Student: The target is a Trm112 family protein from Gammaproteobacteria.

Target sequence: MDKRLLDILCCPVSKTPVRLLNSSELHALNKAIDAGQVVTVADVAVQGRLSEGLITMDRKVVYRVEDGIPVMLPEEGIGTTQLNDFPAAV

Starting minibinder: SRAEERVFQRKMERNKRVAQVQMELAAELLQSGVPVSKRIKELFNELIAAILNKFQEVIDEAARKGYPVKKSIRDHKELVAKFEELKKLQ

Tutor: Every structure and binding outcome here is computed; none is measured.

Student: What does mutating the binder's leucine 43 to isoleucine do?

Tutor: It is predicted to weaken binding greatly. On helix 2, Leu43 rests against target Arg4 and Ile8. Isoleucine reaches Arg4 and Leu5 instead, while binder Leu47 also leaves Ile8 and Arg39 loses its salt bridge to target Asp7. Branching nearer the backbone probably spoils the fit. The starting design remains the parent, our best so far.

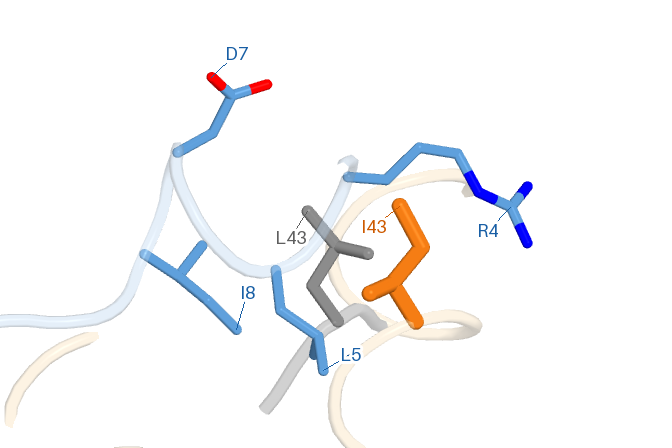
Leucine 43 to isoleucine near target Arg4, Leu5, Asp7 and Ile8, with the old side chain gray, the new orange and target residues blue. In every panel, a dashed line is a polar contact in that particular model; the text goes by what most predictions agree on, which may be fewer bonds.

Student: How about arginine 14 to lysine, arginine 39 to asparagine and phenylalanine 44 to tryptophan?

Tutor: This variant is predicted to bind more weakly. On helix 1, Lys14 keeps the salt bridges to target Glu66 and Glu76, and on helix 2, Trp44 still meets target Ile8. Asn39 gives up target Asp7, and binder Val18 and Leu47 lose hydrophobic contacts. No single mutation can be blamed.

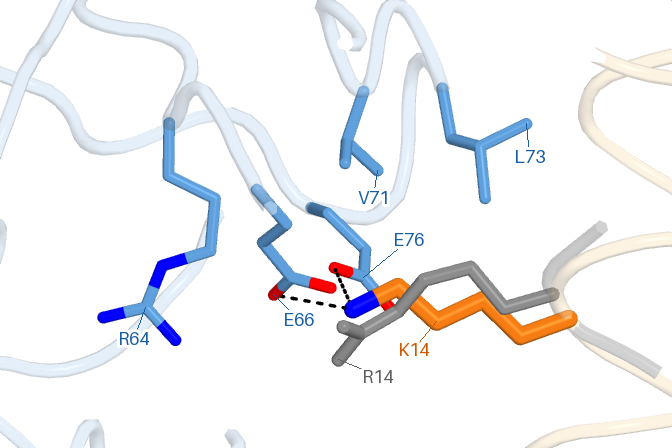
Arginine 14 to lysine near target Arg64, Glu66 and Glu76.

Student: And arginine 14 to glutamine, leucine 43 to isoleucine and phenylalanine 44 to tryptophan?

Tutor: Together they are predicted to impair binding severely. Neutral Gln14 cannot form salt bridges with target Glu66 and Glu76, and Ile43 again misses target Ile8. Trp44 adds contact with target Leu5, apparently too little to compensate.

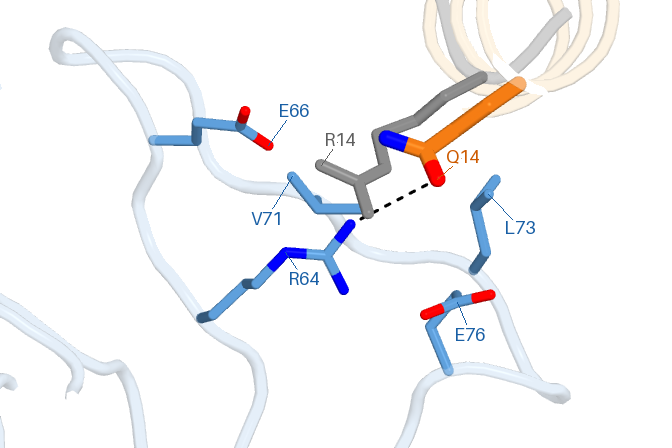
Arginine 14 to glutamine near target Arg64, Glu66 and Glu76.

Student: What about leucine 25 to valine, arginine 39 to leucine and phenylalanine 44 to arginine?

Tutor: The variant is predicted to bind far more weakly. The shorter Val25 on helix 1 trades target Lys15 for Pro12, Leu39 loses target Asp7, and Arg44 only grazes target Ile8. Binder Lys54 also loses its salt bridge to target Asp67, so the cost may be shared.

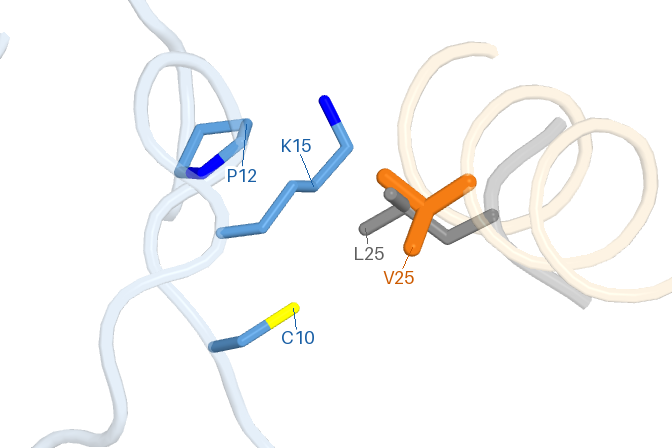
Leucine 25 to valine near target Cys10, Pro12 and Lys15.

Student: And phenylalanine 44 to lysine alone?

Tutor: That is predicted to strengthen binding, and becomes the parent. Like the ring before it, lysine lies against target Ile8, presumably through its hydrocarbon stem. Binder Glu46 no longer sits near the like-charged target Asp2, but some packing is lost elsewhere, so the contacts don't fully explain the gain.

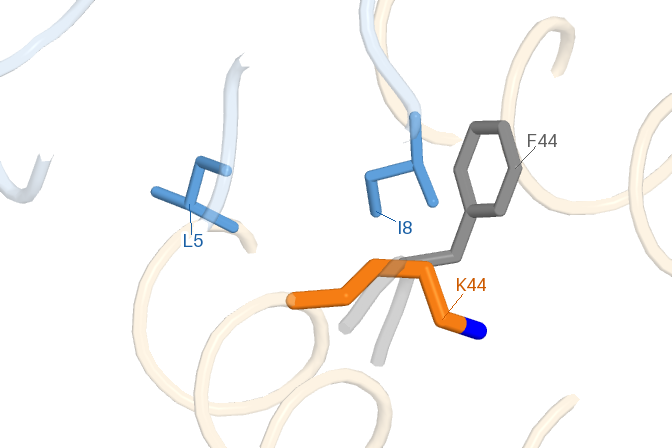
Phenylalanine 44 to lysine near target Leu5 and Ile8.

Student: What comes of isoleucine 40 to lysine, alanine 50 to methionine and leucine 79 to alanine?

Tutor: This variant is predicted to bind more tightly, and all these mutations carry forward. On helix 2, Lys40 lets go of target Arg4 but keeps Ile8, while Met50 reaches target Ile69, which alanine did not. That hydrophobic contact plausibly helps, though it isn't isolated. Position 79, on helix 3, has no lasting target contact either way.

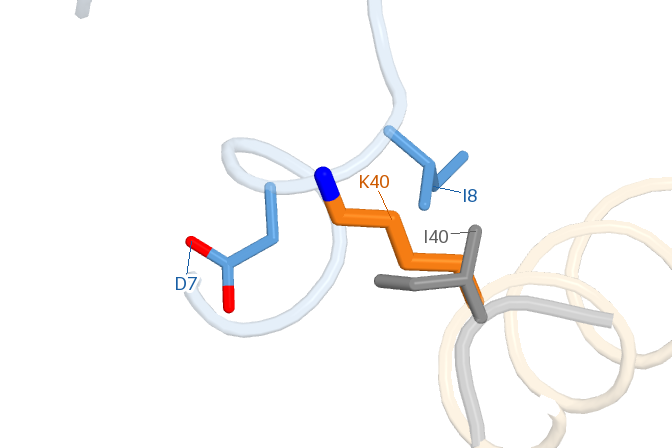
Isoleucine 40 to lysine near target Asp7 and Ile8, with the old binder laid onto the new pose.

Student: What about leucine 47 to valine, isoleucine 51 to leucine and lysine 54 to tyrosine?

Tutor: These helix 2 mutations are predicted to weaken binding. Val47 keeps target Leu5 but swaps Pro70 for Ile8, and Leu51 loosens the contact with target Ile69. Tyr54 replaces the salt bridge to target Asp67 with a hydrogen bond. Poorer packing around Ile69 and Pro70 may be responsible.

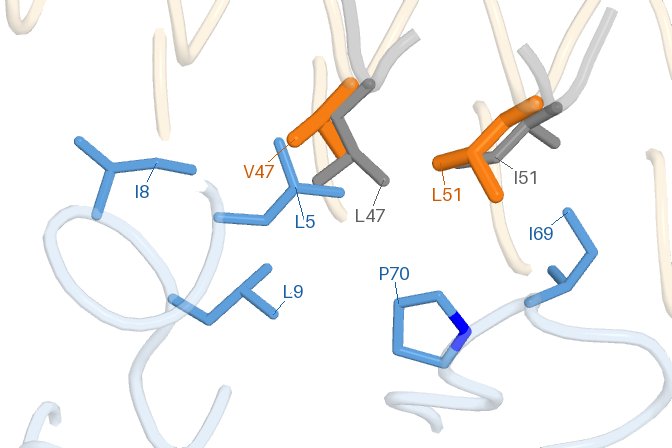
Leucine 47 to valine and isoleucine 51 to leucine near target Leu5, Ile8, Ile69 and Pro70.

Student: And arginine 14 to tyrosine, leucine 43 to phenylalanine and methionine 50 to glutamine?

Tutor: They are predicted to impair binding drastically, and no reliable bound arrangement emerges. They remove the charge that pairs with target Glu66, add bulk beside target Arg4 and Ile8, and put a polar group where Met50 meets target Ile69. Any of these could matter.

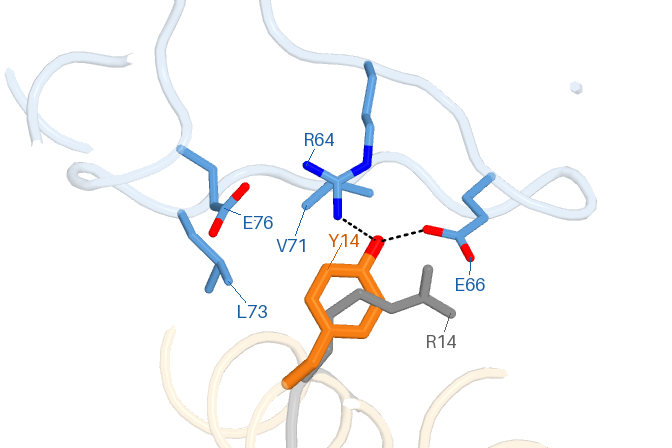
Arginine 14 to tyrosine near target Arg64, Glu66 and Glu76.

Student: How do leucine 25 to phenylalanine, leucine 43 to asparagine and methionine 50 to isoleucine fare?

Tutor: The variant is predicted to bind much more weakly. Phe25 keeps target Lys15 but exchanges Pro12 for Cys10, and Ile50 only brushes target Ile69. Asn43 hydrogen-bonds to the backbone of target Arg4, yet brings a polar amide against target Leu5 and Ile8, which probably suit leucine better.

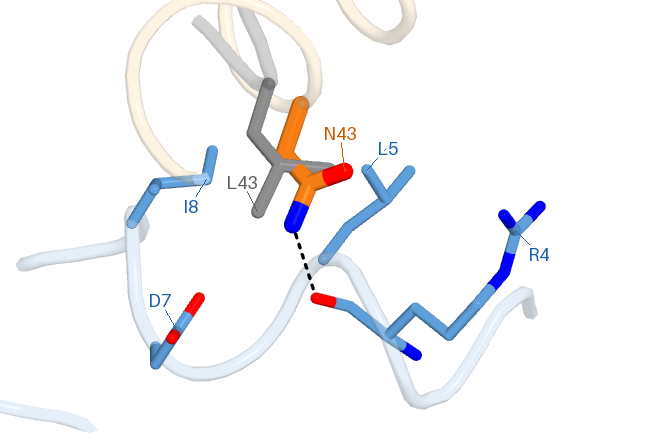
Leucine 43 to asparagine near target Arg4, Leu5, Asp7 and Ile8.

Student: And leucine 43 to asparagine with lysine 44 to methionine and lysine 54 to histidine?

Tutor: That combination is predicted to weaken binding. Asn43 now hydrogen-bonds to target Asp7 but leaves Arg4. Met44 hardly reaches target Ile8, and His54 touches target Asp67 without a salt bridge. The new hydrogen bond seemingly cannot offset the losses.

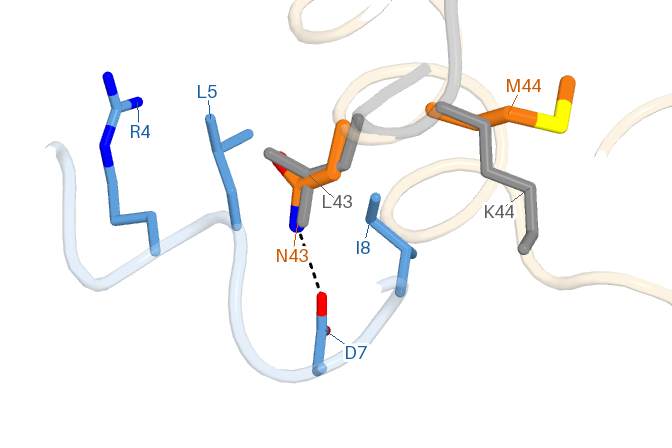
Leucine 43 to asparagine and lysine 44 to methionine near target Arg4, Asp7 and Ile8.

Student: What about asparagine 15 to leucine, valine 18 to isoleucine and lysine 82 to glutamine?

Tutor: These are predicted to improve binding, making this variant the parent. On helix 1, Ile18 meets target Val71 and Leu73 as valine did, and Leu15 newly grazes target Ile69. Gln82, on helix 3, has no steady target contact. Binder Arg14 leaves target Val71 but regains a salt bridge to Glu76. That bridge or the added hydrophobic surface may help.

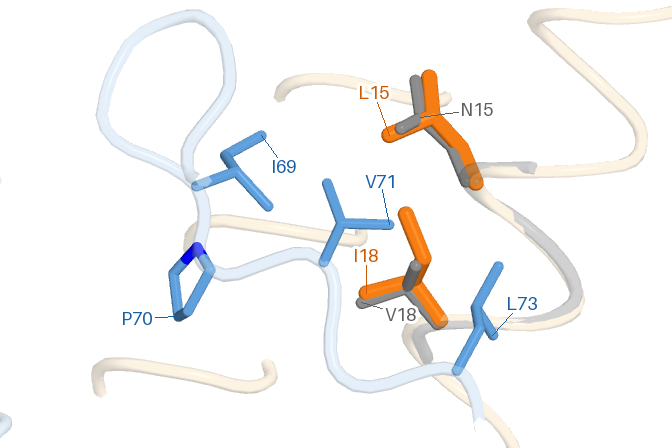
Valine 18 to isoleucine and asparagine 15 to leucine near target Ile69, Val71 and Leu73.

Student: And isoleucine 18 to valine, isoleucine 51 to valine and lysine 54 to tyrosine?

Tutor: Predicted binding is about the same, so the parent stays. Val18 still covers target Val71 and Leu73, Val51 settles against target Ile69, and Tyr54 again hydrogen-bonds to target Asp67. Neither isoleucine at 18 nor a charge at 54 looks essential, though effects could cancel.

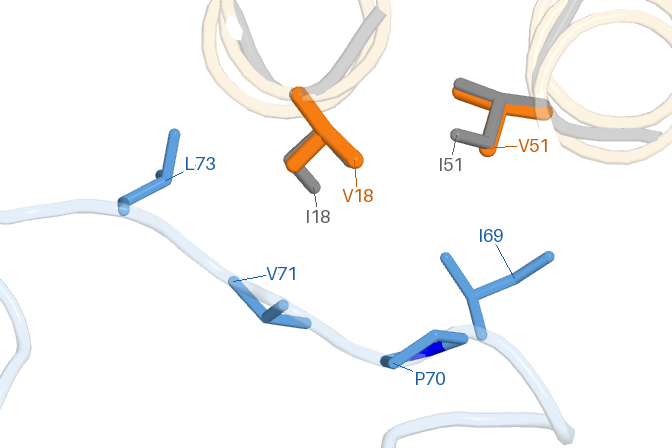
Isoleucine 18 to valine and isoleucine 51 to valine near target Ile69, Val71 and Leu73.

Student: What happens with arginine 17 to tyrosine, glutamine 22 to isoleucine and leucine 47 to asparagine?

Tutor: Binding is predicted to weaken sharply, with no dependable model of the complex. In the parent, Arg17 on helix 1 lies on target Leu73 and pairs with Glu75, Gln22 skims target Leu9 and Met72, and Leu47 contacts target Leu5 and Pro70. Losing Arg17's charge and making position 47 polar are both plausible causes.

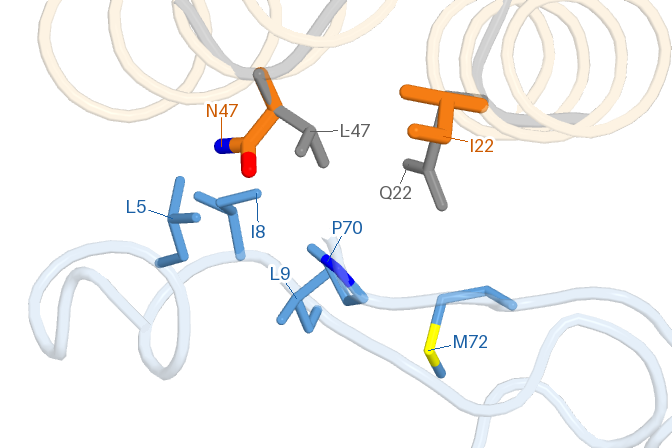
Leucine 47 to asparagine and glutamine 22 to isoleucine near target Leu5, Leu9, Pro70 and Met72, with the variant laid onto the parent's pose.

Student: And glutamine 22 to arginine by itself?

Tutor: It is predicted to impair binding. Arginine skims target Leu9 and Met72, as glutamine did, plus Ile8, but finds no acidic partner. Binder Val21 gains target Leu73, while Leu25 loses target Lys15. A long, charged side chain probably sits poorly in these hydrophobic surroundings.

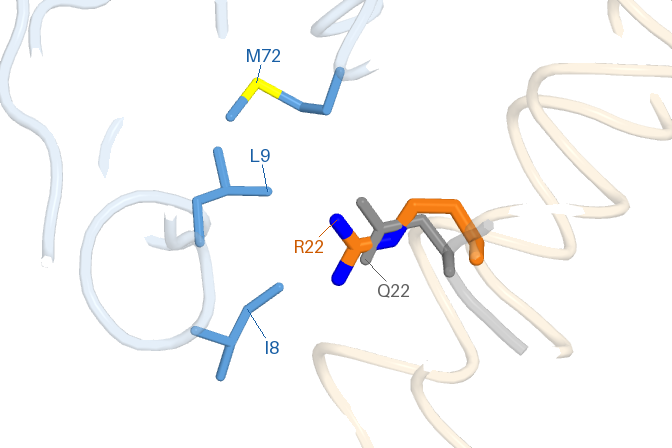
Glutamine 22 to arginine near target Ile8, Leu9 and Met72.

Student: What about phenylalanine 8 to leucine, arginine 10 to lysine and arginine 39 to lysine?

Tutor: They are predicted to leave binding essentially unchanged, and aren't kept. Positions 8 and 10, on helix 1, have no steady target contact before or after. Lys39 drops the salt bridge to target Asp7, which suggests that bridge is dispensable.

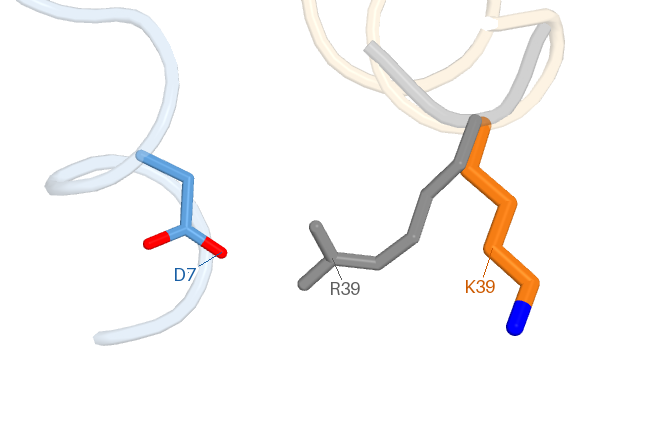
Arginine 39 to lysine near target Asp7.

Student: And lysine 11 to phenylalanine, glutamate 46 to alanine and isoleucine 51 to tyrosine?

Tutor: This variant is predicted to bind more weakly. Phe11 loses a faint contact with target Asp67, and Ala46 loses the salt bridge to target Arg4. Tyr51 lies against target Ile69 and Pro70, hydrogen-bonding to the latter's backbone, but binder Leu47 leaves Pro70, perhaps crowded out by the ring.

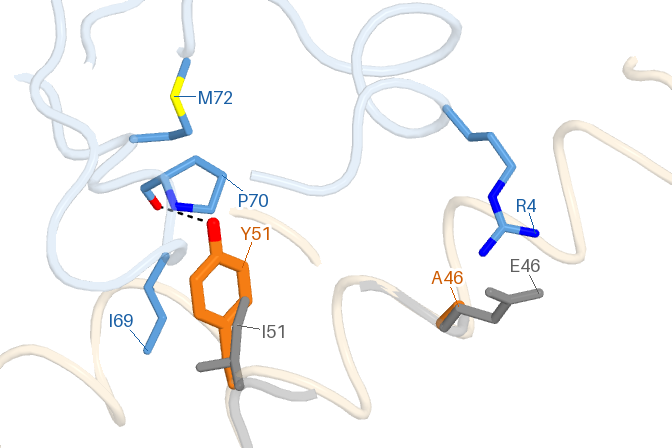
Isoleucine 51 to tyrosine and glutamate 46 to alanine near target Arg4, Ile69 and Pro70.

Student: How about arginine 14 to serine, valine 21 to methionine and glutamate 46 to proline?

Tutor: They are predicted to weaken binding greatly, and the binder shifts. Ser14 trades salt bridges with target Glu66 and Glu76 for hydrogen bonds to the backbone of target Pro70 and Met72. Met21 now grazes target Cys10 and Lys15, while binder Arg17 loses target Glu75 and Ile18 leaves target Val71 and Leu73. Pro46 gives up target Arg4 and may distort helix 2.

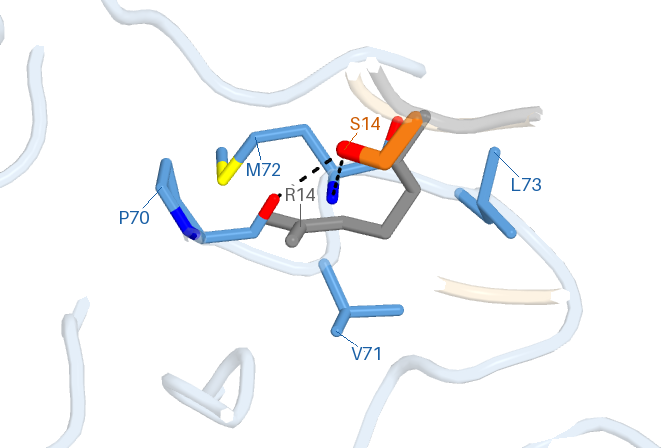
Arginine 14 to serine near target Pro70, Val71, Met72 and Leu73, with the old binder laid onto the new pose.

Student: And arginine 39 to valine, leucine 43 to isoleucine and leucine 47 to isoleucine?

Tutor: The variant is predicted to bind more weakly, so the parent stands. Val39 loses target Asp7. Ile43 keeps target Arg4 and Ile8 this time and adds Leu5, while Ile47 exchanges target Pro70 for Ile8 and Leu9. Shape seems to matter more than touching extra residues.

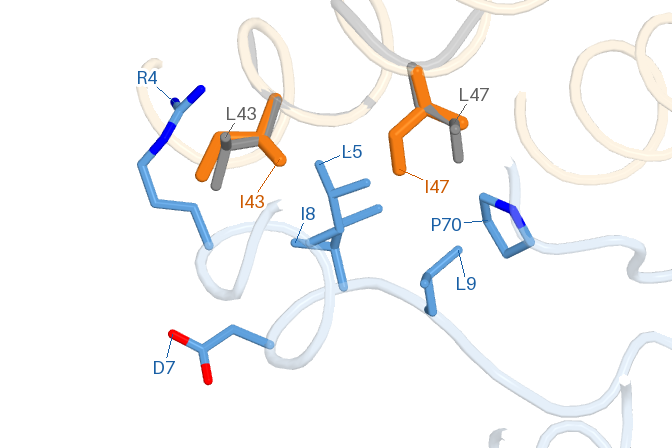
Leucine 47 to isoleucine and leucine 43 to isoleucine near target Arg4, Leu5, Ile8 and Pro70.

Student: Which design is best overall?

Tutor: The current parent, which is predicted to bind far more tightly than the starting design. It carries Leu15, Ile18, Lys40, Lys44, Met50, Ala79 and Gln82.

Final sequence: SRAEERVFQRKMERLKRIAQVQMELAAELLQSGVPVSKRKKELKNELIAMILNKFQEVIDEAARKGYPVKKSIRDHKEAVAQFEELKKLQ

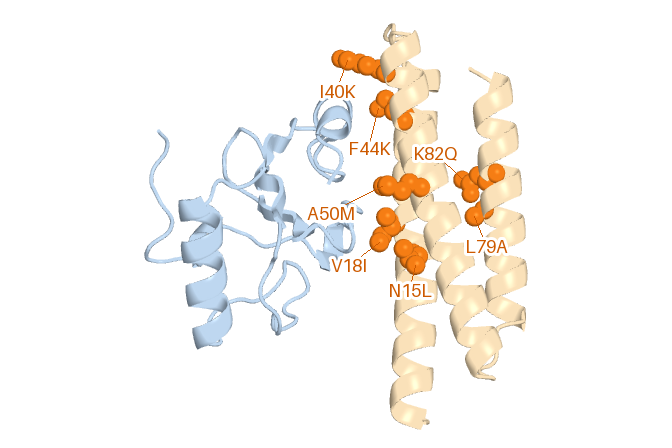
The final complex, with the target pale blue, the binder pale orange and side chains that differ from the start as orange spheres.

Student: So what does this target want from a binder?

Tutor: On helix 1, the predictions favor arginines at 14 and 17 facing target Glu66, Glu76 and Glu75, isoleucine or valine at 18 against target Val71 and Leu73, and Leu25 and Glu28 beside target Lys15.

On helix 2, they favor leucines at 43 and 47 against target Arg4, Leu5, Ile8 and Pro70, lysines at 40 and 44 along target Ile8, and methionine at 50 reaching target Ile69. Glu46 pairs with target Arg4, and lysine or possibly tyrosine at 54 serves target Asp67.

They disfavor isoleucine at 43 and arginine at 22. Less certainly, since these mutations came in groups, they argue against removing the charge at 14, 17 or 46, putting polar residues at 43 or 47, or putting valine or isoleucine at 47.